# Nanobody against the ACT domain-containing protein from Adhaeribacter

The nanobody on this page covers a face of the target built largely from strands, where greasy side chains lie among charged and polar ones, with loops at the edges. The target is an ACT domain-containing protein from Adhaeribacter, and the sequence shown may be one domain of it. All structures and binding effects described here were computed; none was measured.

Target sequence: MSTKSQNNDLLKTPDETNQYIFVVESEDSLHISIRLYNIFSRRRIPVLDFQTSRLNGGERQRMLIIIEETKENVLKLQSQLLRQVEVITVNLFEPVSEKTGF

Starting binder sequence: QVQLQESGGGLVQAGGSLRLSCAASGSTSGLNFFGWYRQAPGKQRELVAVIVNDRPFYADSVKGRFTISRDNAKNTVYLQMDSLRPEDTAVYYCNAMRLGGSGGEYWGQGTQVTVSS

Predicted starting complex, target first:
């Protein structure tokens, strides 16, 4: 990706919000889901969906976290989630493309 | 007790399109997460698109080019891949699981997609 938006910092508009999904894989820990949820709660970010599932083989879990936020903030949150002990990966996903223009 | 079978891979020129299918059979009740992963030689497996409770989401690298969809009646998930690039070359794997339930995930065997320039 180029150094693309040659930002005119003085003229930036507020970032739009969208629904984003984090797909988080972690070691299987009793407290990890609570710790990740609290990252959002302490920042007063509404969590639209938070589900955790144990993966086959028993030592890992997958957490699916849906929030509504700006792209800038979800990138910061992705980094914060990845720094948590027991977290292995944090994949960030974006909503459906609106190519039809509606 | 779930079997996933991918199909639709092949060789295509850059700019072309392919549609991958993932047919689920067995005890499929309650599956509500479906994902397409890909793995290129020498690279880590990468999740590129998911459909969760019939809501699709995409990795930035494929947004606007790939479309994930689900036909519940056929227990089949599709990945329409348009405007293909050589860097999309990979083995594509279907993944499915039940979120919010007893857990467990299932994987297909993979289908090769090769995009030539």

Residues are numbered sequentially along each chain, not by an antibody scheme. On the target, the greasy patch includes I21, V23, L64, I66 and F93, while R62, E94 and D28 supply charge. In the starting model, the binder's F57 (CDR2) lay against I21, F93, E94 and P95, and its L47 against V23 and F93. Its K63 formed a salt bridge with E94. The binder's Y37 and N95 hydrogen-bonded to R62, which also formed a salt bridge with E105 (CDR3).

## 1. F57Y + G100R + E105D

This step changed one CDR2 residue and two in CDR3. F57 sat on the greasy patch, G100 only grazed Q51 and S53, and E105 paired with R62 while resting on L55.

Against the target, the three mutations together made for a better binder, by prediction, and became the current lead. Y57 kept every contact of F57, and D105 kept both the salt bridge and L55. The backbone of R100 now hydrogen-bonded to S53. That extra bond may have helped, but the step did not separate the three mutations.

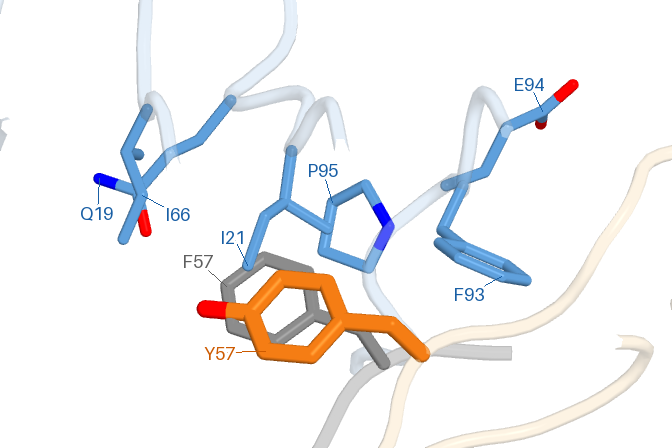
Close-up of F57Y (old side chain gray, new one orange) with target residues Q19, I21, I66, F93, E94 and P95 in blue. Dashes in these pictures mark polar contacts in a single prediction; some don't hold up in repeat predictions, and the text doesn't count them.

## 2. L31I + M97A + R98K

L31 (CDR1) had no lasting contact with the target. In CDR3, M97 lay against S53, L55 and R62, and R98 came only lightly against S53.

The predicted consequence for complex formation was a loss, so the current lead stayed. A97 kept just a light touch on R62, and K98 did no more than R98 had. Contacts from unchanged residues also went: F33 to L64, Y37 to R62 and R55 to Q19. Alanine's smaller side chain probably covered less of the target, though the other two mutations may have contributed.

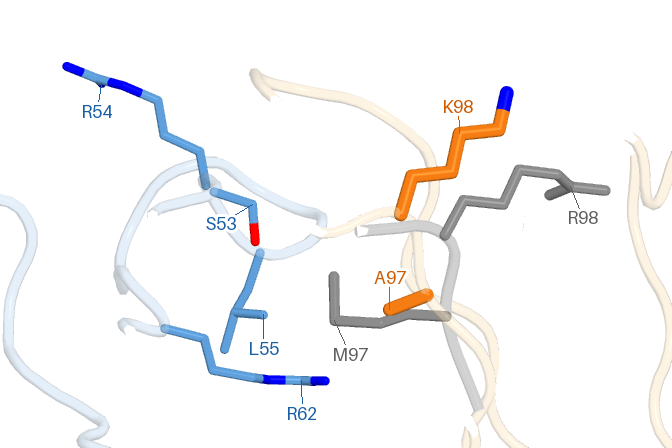
Close-up of M97A and R98K with target residues S53, R54, L55 and R62.

## 3. R55N + A59W + D105Q

In CDR2, R55 hydrogen-bonded to Q19 and A59 rested on F93. In CDR3, D105 held its salt bridge with R62 and its contact with L55.

With these mutations, the complex was predicted to form far less readily, and they were dropped. The model did not settle on a trustworthy arrangement, so no new contacts can be described. Glutamine has no charge to pair with R62, which is one plausible cause among the three mutations.

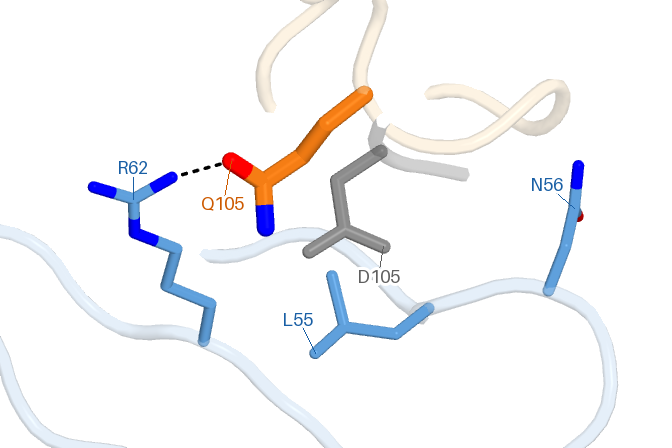
Close-up of D105Q with target residues L55, N56 and R62.

## 4. P56A + Y57F + M97L

P56 (CDR2) skimmed P95 and V96. Its neighbor Y57 covered I21, F93, E94 and P95, and M97 lay against S53, L55 and R62.

This variant, built from the current lead, was predicted to be much the weaker binder, and the lead stayed. F57 covered the same target residues as Y57, and A56 still skimmed the same loop. L97, however, held S53 and R62 only loosely, and the bond from R100's backbone to S53 was gone. These changes are modest, and the contacts do not fully explain so large a drop.

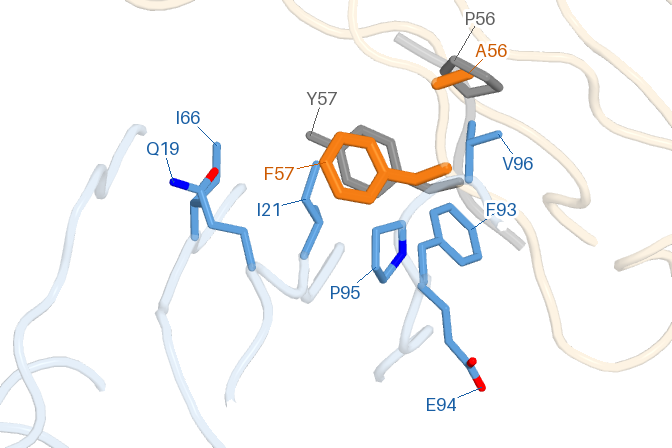
Close-up of P56A and Y57F with target residues Q19, I21, I66, F93, E94, P95 and V96.

## 5. N53D + R100P + D105Q

N53 (CDR2) made slight contact with Q51. The backbone of R100 hydrogen-bonded to S53, and D105 paired with R62 and rested on L55.

Against the target, this combination made for a far worse binder in the predictions, and the current lead was kept. Again, no reliable placement emerged from which to read contacts. D105Q took away the negative charge facing R62, as in step 3, and that may have mattered both times. Neither step tested it alone.

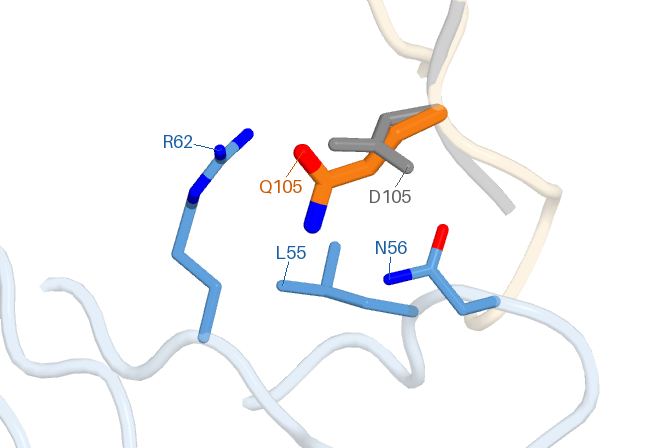
Close-up of D105Q, laid onto the earlier design's pose, with target residues L55, N56 and R62.

## 6. L99E

This step changed a single residue. L99, in CDR3, rested on L64, part of the target's greasy patch.

The predicted consequence for complex formation was a loss, and L99 was retained. E99 found no stable partner on the target. Contacts of F33 with R62, Y37 with E25 and M97 with L55 disappeared too. A charged side chain is probably a poor match for greasy L64, and here no other mutation shares the blame.

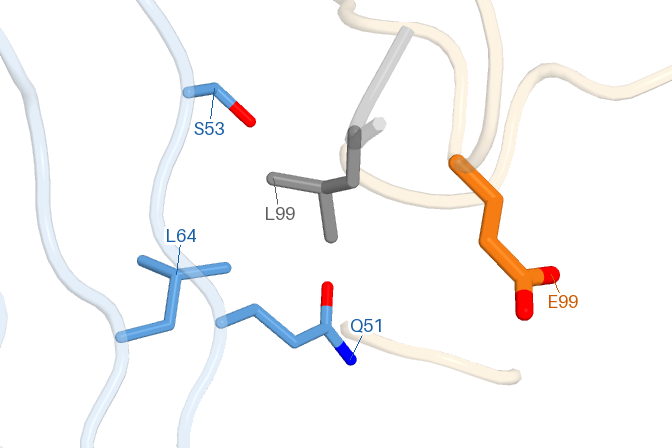
Close-up of L99E with target residues Q51, S53 and L64.

## 7. Y57T + R98W + R100N

Y57 covered I21, F93, E94 and P95. R98 came lightly against S53, and the backbone of R100 hydrogen-bonded to the same residue.

Upon these mutations, the complex was expected to form far less readily, and the current lead stood. The binder could not be placed with any certainty. Threonine lacks the broad ring that covered the greasy patch, a likely part of the loss, but the other two mutations cannot be excluded.

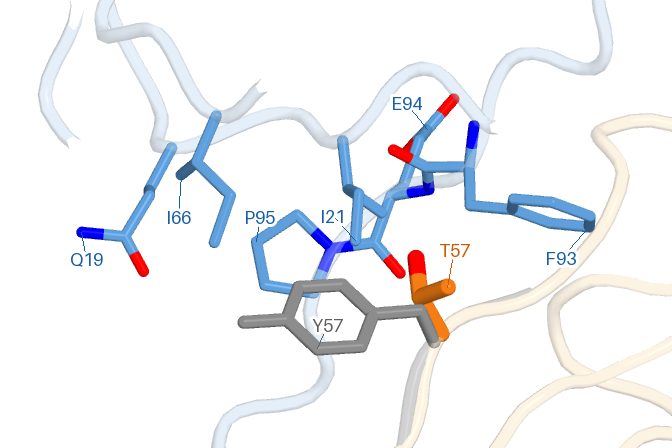
Close-up of Y57T, laid onto the earlier design's pose, with target residues Q19, I21, I66, F93, E94 and P95.

## 8. G104L

Another single mutation, this one in CDR3. G104 lightly touched R54, L55 and N56 in a target loop and at its edge.

The G104L variant of the current lead was predicted to be the weaker binder, and it was set aside. L104 touched only R54. The added bulk probably fitted poorly beside this loop, where glycine takes up almost no room.

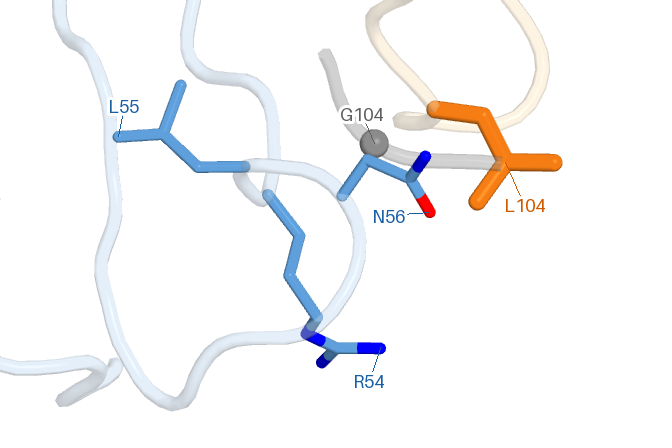
Close-up of G104L with target residues R54, L55 and N56.

## 9. F33I + Y58V + R100F

F33 (CDR1) lay against R62 and L64. Y58 (CDR2) paired with E94 backbone to backbone and placed its side chain on V96. R100 offered its backbone bond to S53.

Against the target, the triple mutant made for a far worse binder by prediction, leaving the current lead in place. The whole binder shifted. I33 merely brushed D49, V58 kept V96 but lost the pairing with E94, and F100 skimmed L48, D49 and Q51. P56 gained a backbone pairing with V96, but V50 lost F93 and D60 lost a salt bridge with K71. F100 has no charge and could not replace arginine's polar character, though the shift prevents blaming any one mutation.

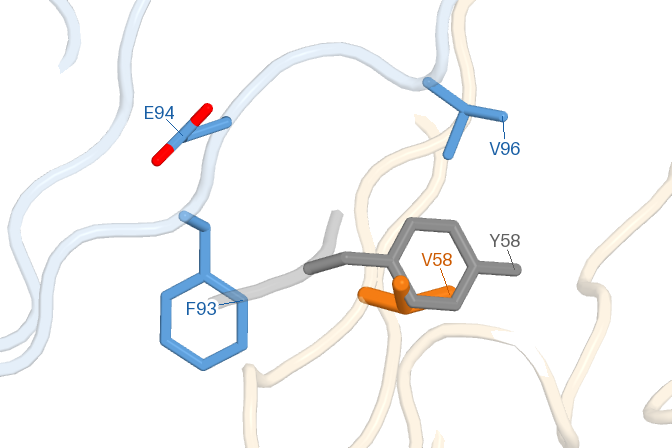
Close-up of Y58V with target residues F93, E94 and V96.

## 10. Y58A

This step changed Y58 alone. Its backbone paired with that of E94, and its ring rested on V96.

The predicted consequence for complex formation was a gain, so Y58A entered the current lead. A58 kept the pairing with E94 but gave up the side-chain contact with V96. P56 now paired with V96 through the backbone, while Y37 lost its bond to E25. The large ring was apparently dispensable here, since the backbone pairing survived without it.

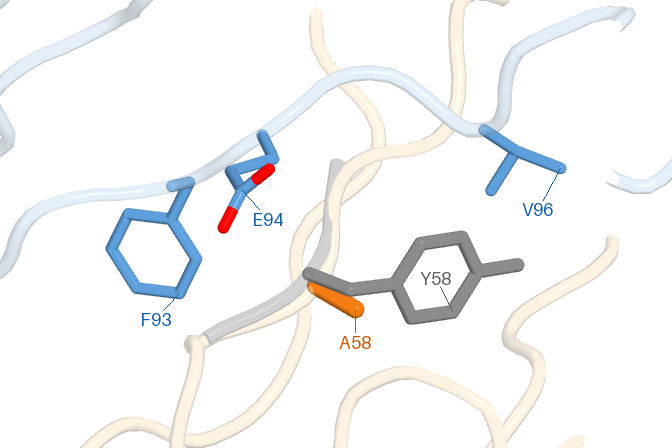
Close-up of Y58A with target residues F93, E94 and V96.

## 11. P56R + M97A + R98A

In the new lead, P56 paired with V96 through the backbone and also rested on it. M97 lay against S53, L55 and R62, while R98 had no lasting contact.

With these mutations, the complex was predicted to form far less readily, and none was kept. R56 only skimmed V96, without the backbone pairing. A97 had a slight hold on R62, A98 brushed S53, and F33 lost L64. The smaller A97 may have left R62 and L55 less covered, but the step does not isolate it.

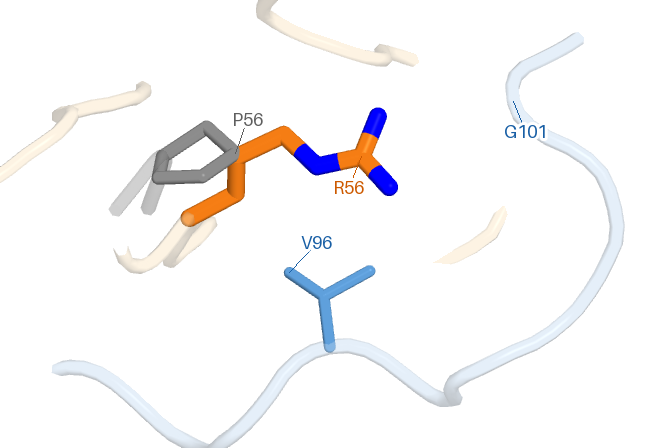
Close-up of P56R with target residues V96 and G101.

## 12. F33N + P56R + M97A

Two of these mutations had just been tried with R98A; here F33N came with them instead. F33 lay against R62 and L64, P56 paired with V96, and M97 covered S53, L55 and R62.

This variant was predicted to be the stronger binder, and all three mutations joined the current lead. N33 stayed on L64, R56 kept the backbone pairing with V96, and A97 grazed S53 and R62. Y57 extended its contacts to Y20 and I66, and its side chain hydrogen-bonded to the backbone of Q19. Those additions may have outweighed the contacts lost by V52, D60 and L99. The credit belongs to the set, not to any one mutation.

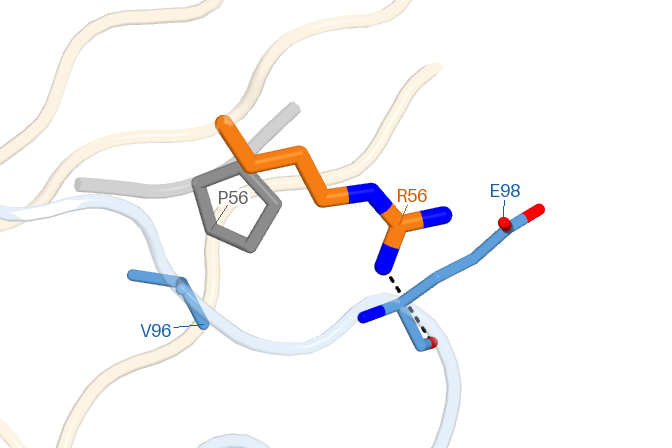
Close-up of P56R with target residues V96 and E98.

## 13. R98A + G101S + S102A

All three positions are in CDR3. R98 now hydrogen-bonded to S53 through its backbone, while G101 and S102 had no lasting contact.

Against the target, this made for an essentially unchanged binder in the predictions, and the current lead was retained. A98 kept the bond to S53, S101 and A102 remained without partners, and N32 gained a hydrogen bond to Q51. Because the backbone made the S53 bond, losing arginine's side chain probably cost little.

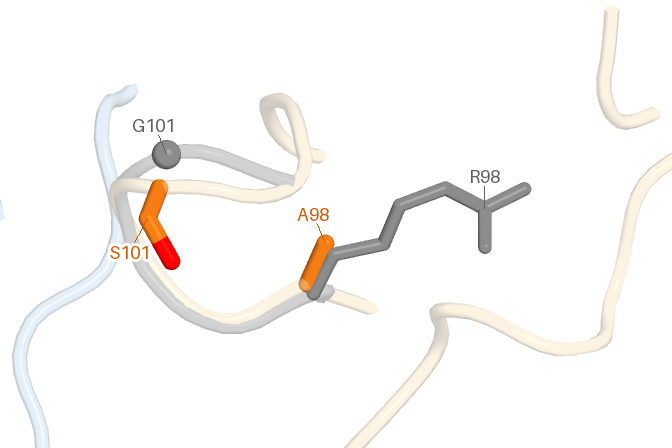
Close-up of R98A and G101S, with no target residue close enough to be drawn.

## 14. D54S + R98A + G101S

D54 (CDR2) and G101 had no lasting contact, and R98 again used its backbone to bond S53.

The predicted consequence for complex formation was about nil, and the lead did not change. S54 and S101 stayed idle, and A98 kept the S53 bond. Elsewhere, N33 gained a bond to S53 and D105 a backbone pairing with R54, but R55 lost Q19 and D105 lost its salt bridge with R62. These gains and losses may have roughly cancelled.

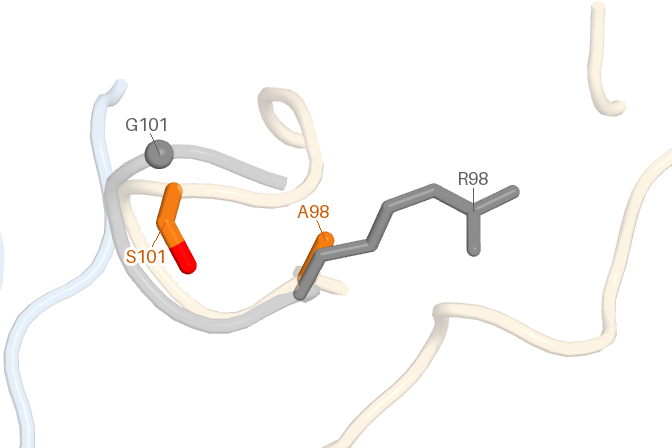
Close-up of R98A and G101S, with no target residue close enough to be drawn.

## 15. A58F + R100N + G103D

A58 paired with E94 through the backbone, and G103 skimmed R54. R100 was far busier: it formed a salt bridge with D28, hydrogen-bonded to Q61, lay against L30 and T52, and paired with T52 through the backbone, despite the like charge of R54 nearby.

Upon these mutations, the complex was expected to form far less readily, so the current lead remained. The model offered no dependable arrangement. Asparagine carries no positive charge to pair with D28, a probable contributor, but A58F and G103D were changed at the same time.

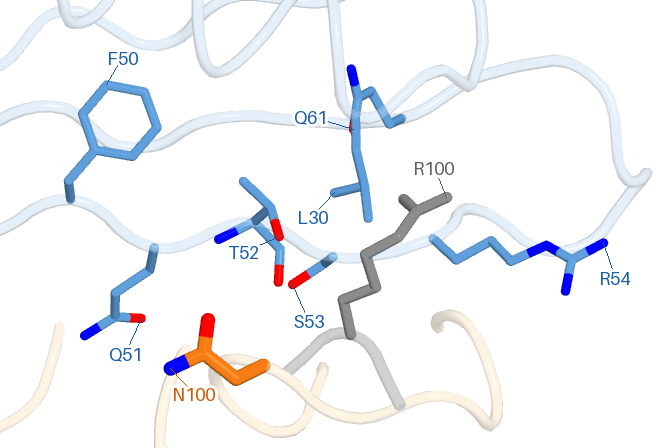
Close-up of R100N, laid onto the earlier design's pose, with target residues L30, F50, Q51, T52, S53, R54 and Q61.

## 16. V50K + N95F + G104A

V50 (CDR2) lay on I21 and F93. N95 (CDR3) hydrogen-bonded to R62, and G104 grazed R54 and N56.

This variant was predicted to be much the weaker binder, and the lead was left as it was. Its position on the target could not be modelled reliably. Lysine puts a charge where V50 met greasy residues, and phenylalanine's side chain cannot hydrogen-bond to R62. Either could have contributed.

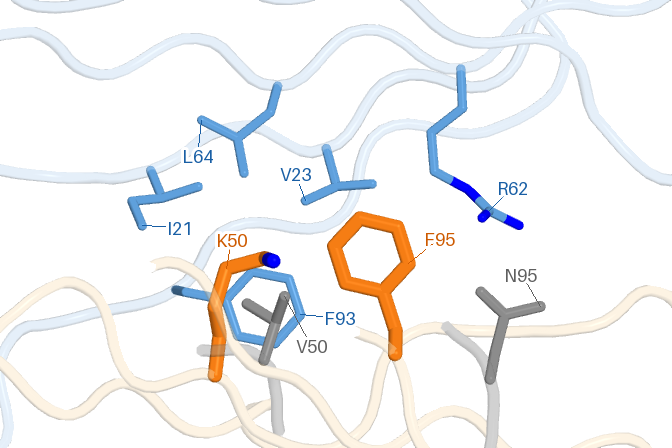
Close-up of V50K and N95F with target residues I21, V23, R62, L64 and F93.

## The overall best design

The best design was the lead from step 12, carrying F33N, P56R, F57Y, Y58A, M97A, G100R and E105D. It was predicted to bind far better than the starting design.

Final binder sequence: QVQLQESGGGLVQAGGSLRLSCAASGSTSGLNNFGWYRQAPGKQRELVAVIVNDRRYAADSVKGRFTISRDNAKNTVYLQMDSLRPEDTAVYYCNAARLRGSGGDYWGQGTQVTVSS

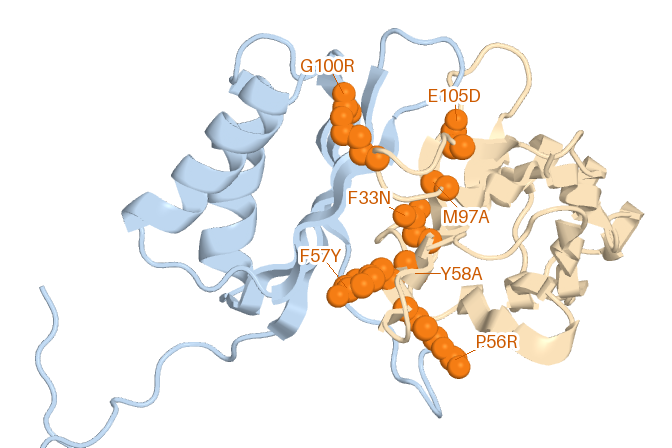
The whole final complex, with the target pale blue, the binder pale orange and the side chains that differ from the start shown as orange spheres.

## What this target wants from a binder

The predictions favor a greasy, partly aromatic CDR2 against I21, I66 and F93. V50 and Y57 carry much of that contact, with L47 and A59 adding to it. Tyrosine at 57 is the best-supported choice, although every test there came with other mutations. At 58, small is favored: alanine alone helped, and the backbone pairing with E94 needs no large side chain.

Around the patch, charge and polarity should match. K63 suits E94, and N95 and Y37 suit R62. An acid at 105 also suits R62: glutamine appeared in two much weaker combinations, yet step 14 held its level without that salt bridge. Arginine at 100 is favored for D28 and Q61, and proline, asparagine and phenylalanine all appeared there in much weaker combinations.

Two warnings rest on single mutations: avoid a negative charge at 99, and avoid leucine's bulk at 104. At 56 and 97, context matters, since P56R + M97A appeared in both a weaker and a stronger set. Position 98 tolerated alanine in the final background, which makes it, with 101, a reasonable place to vary the sequence for other purposes.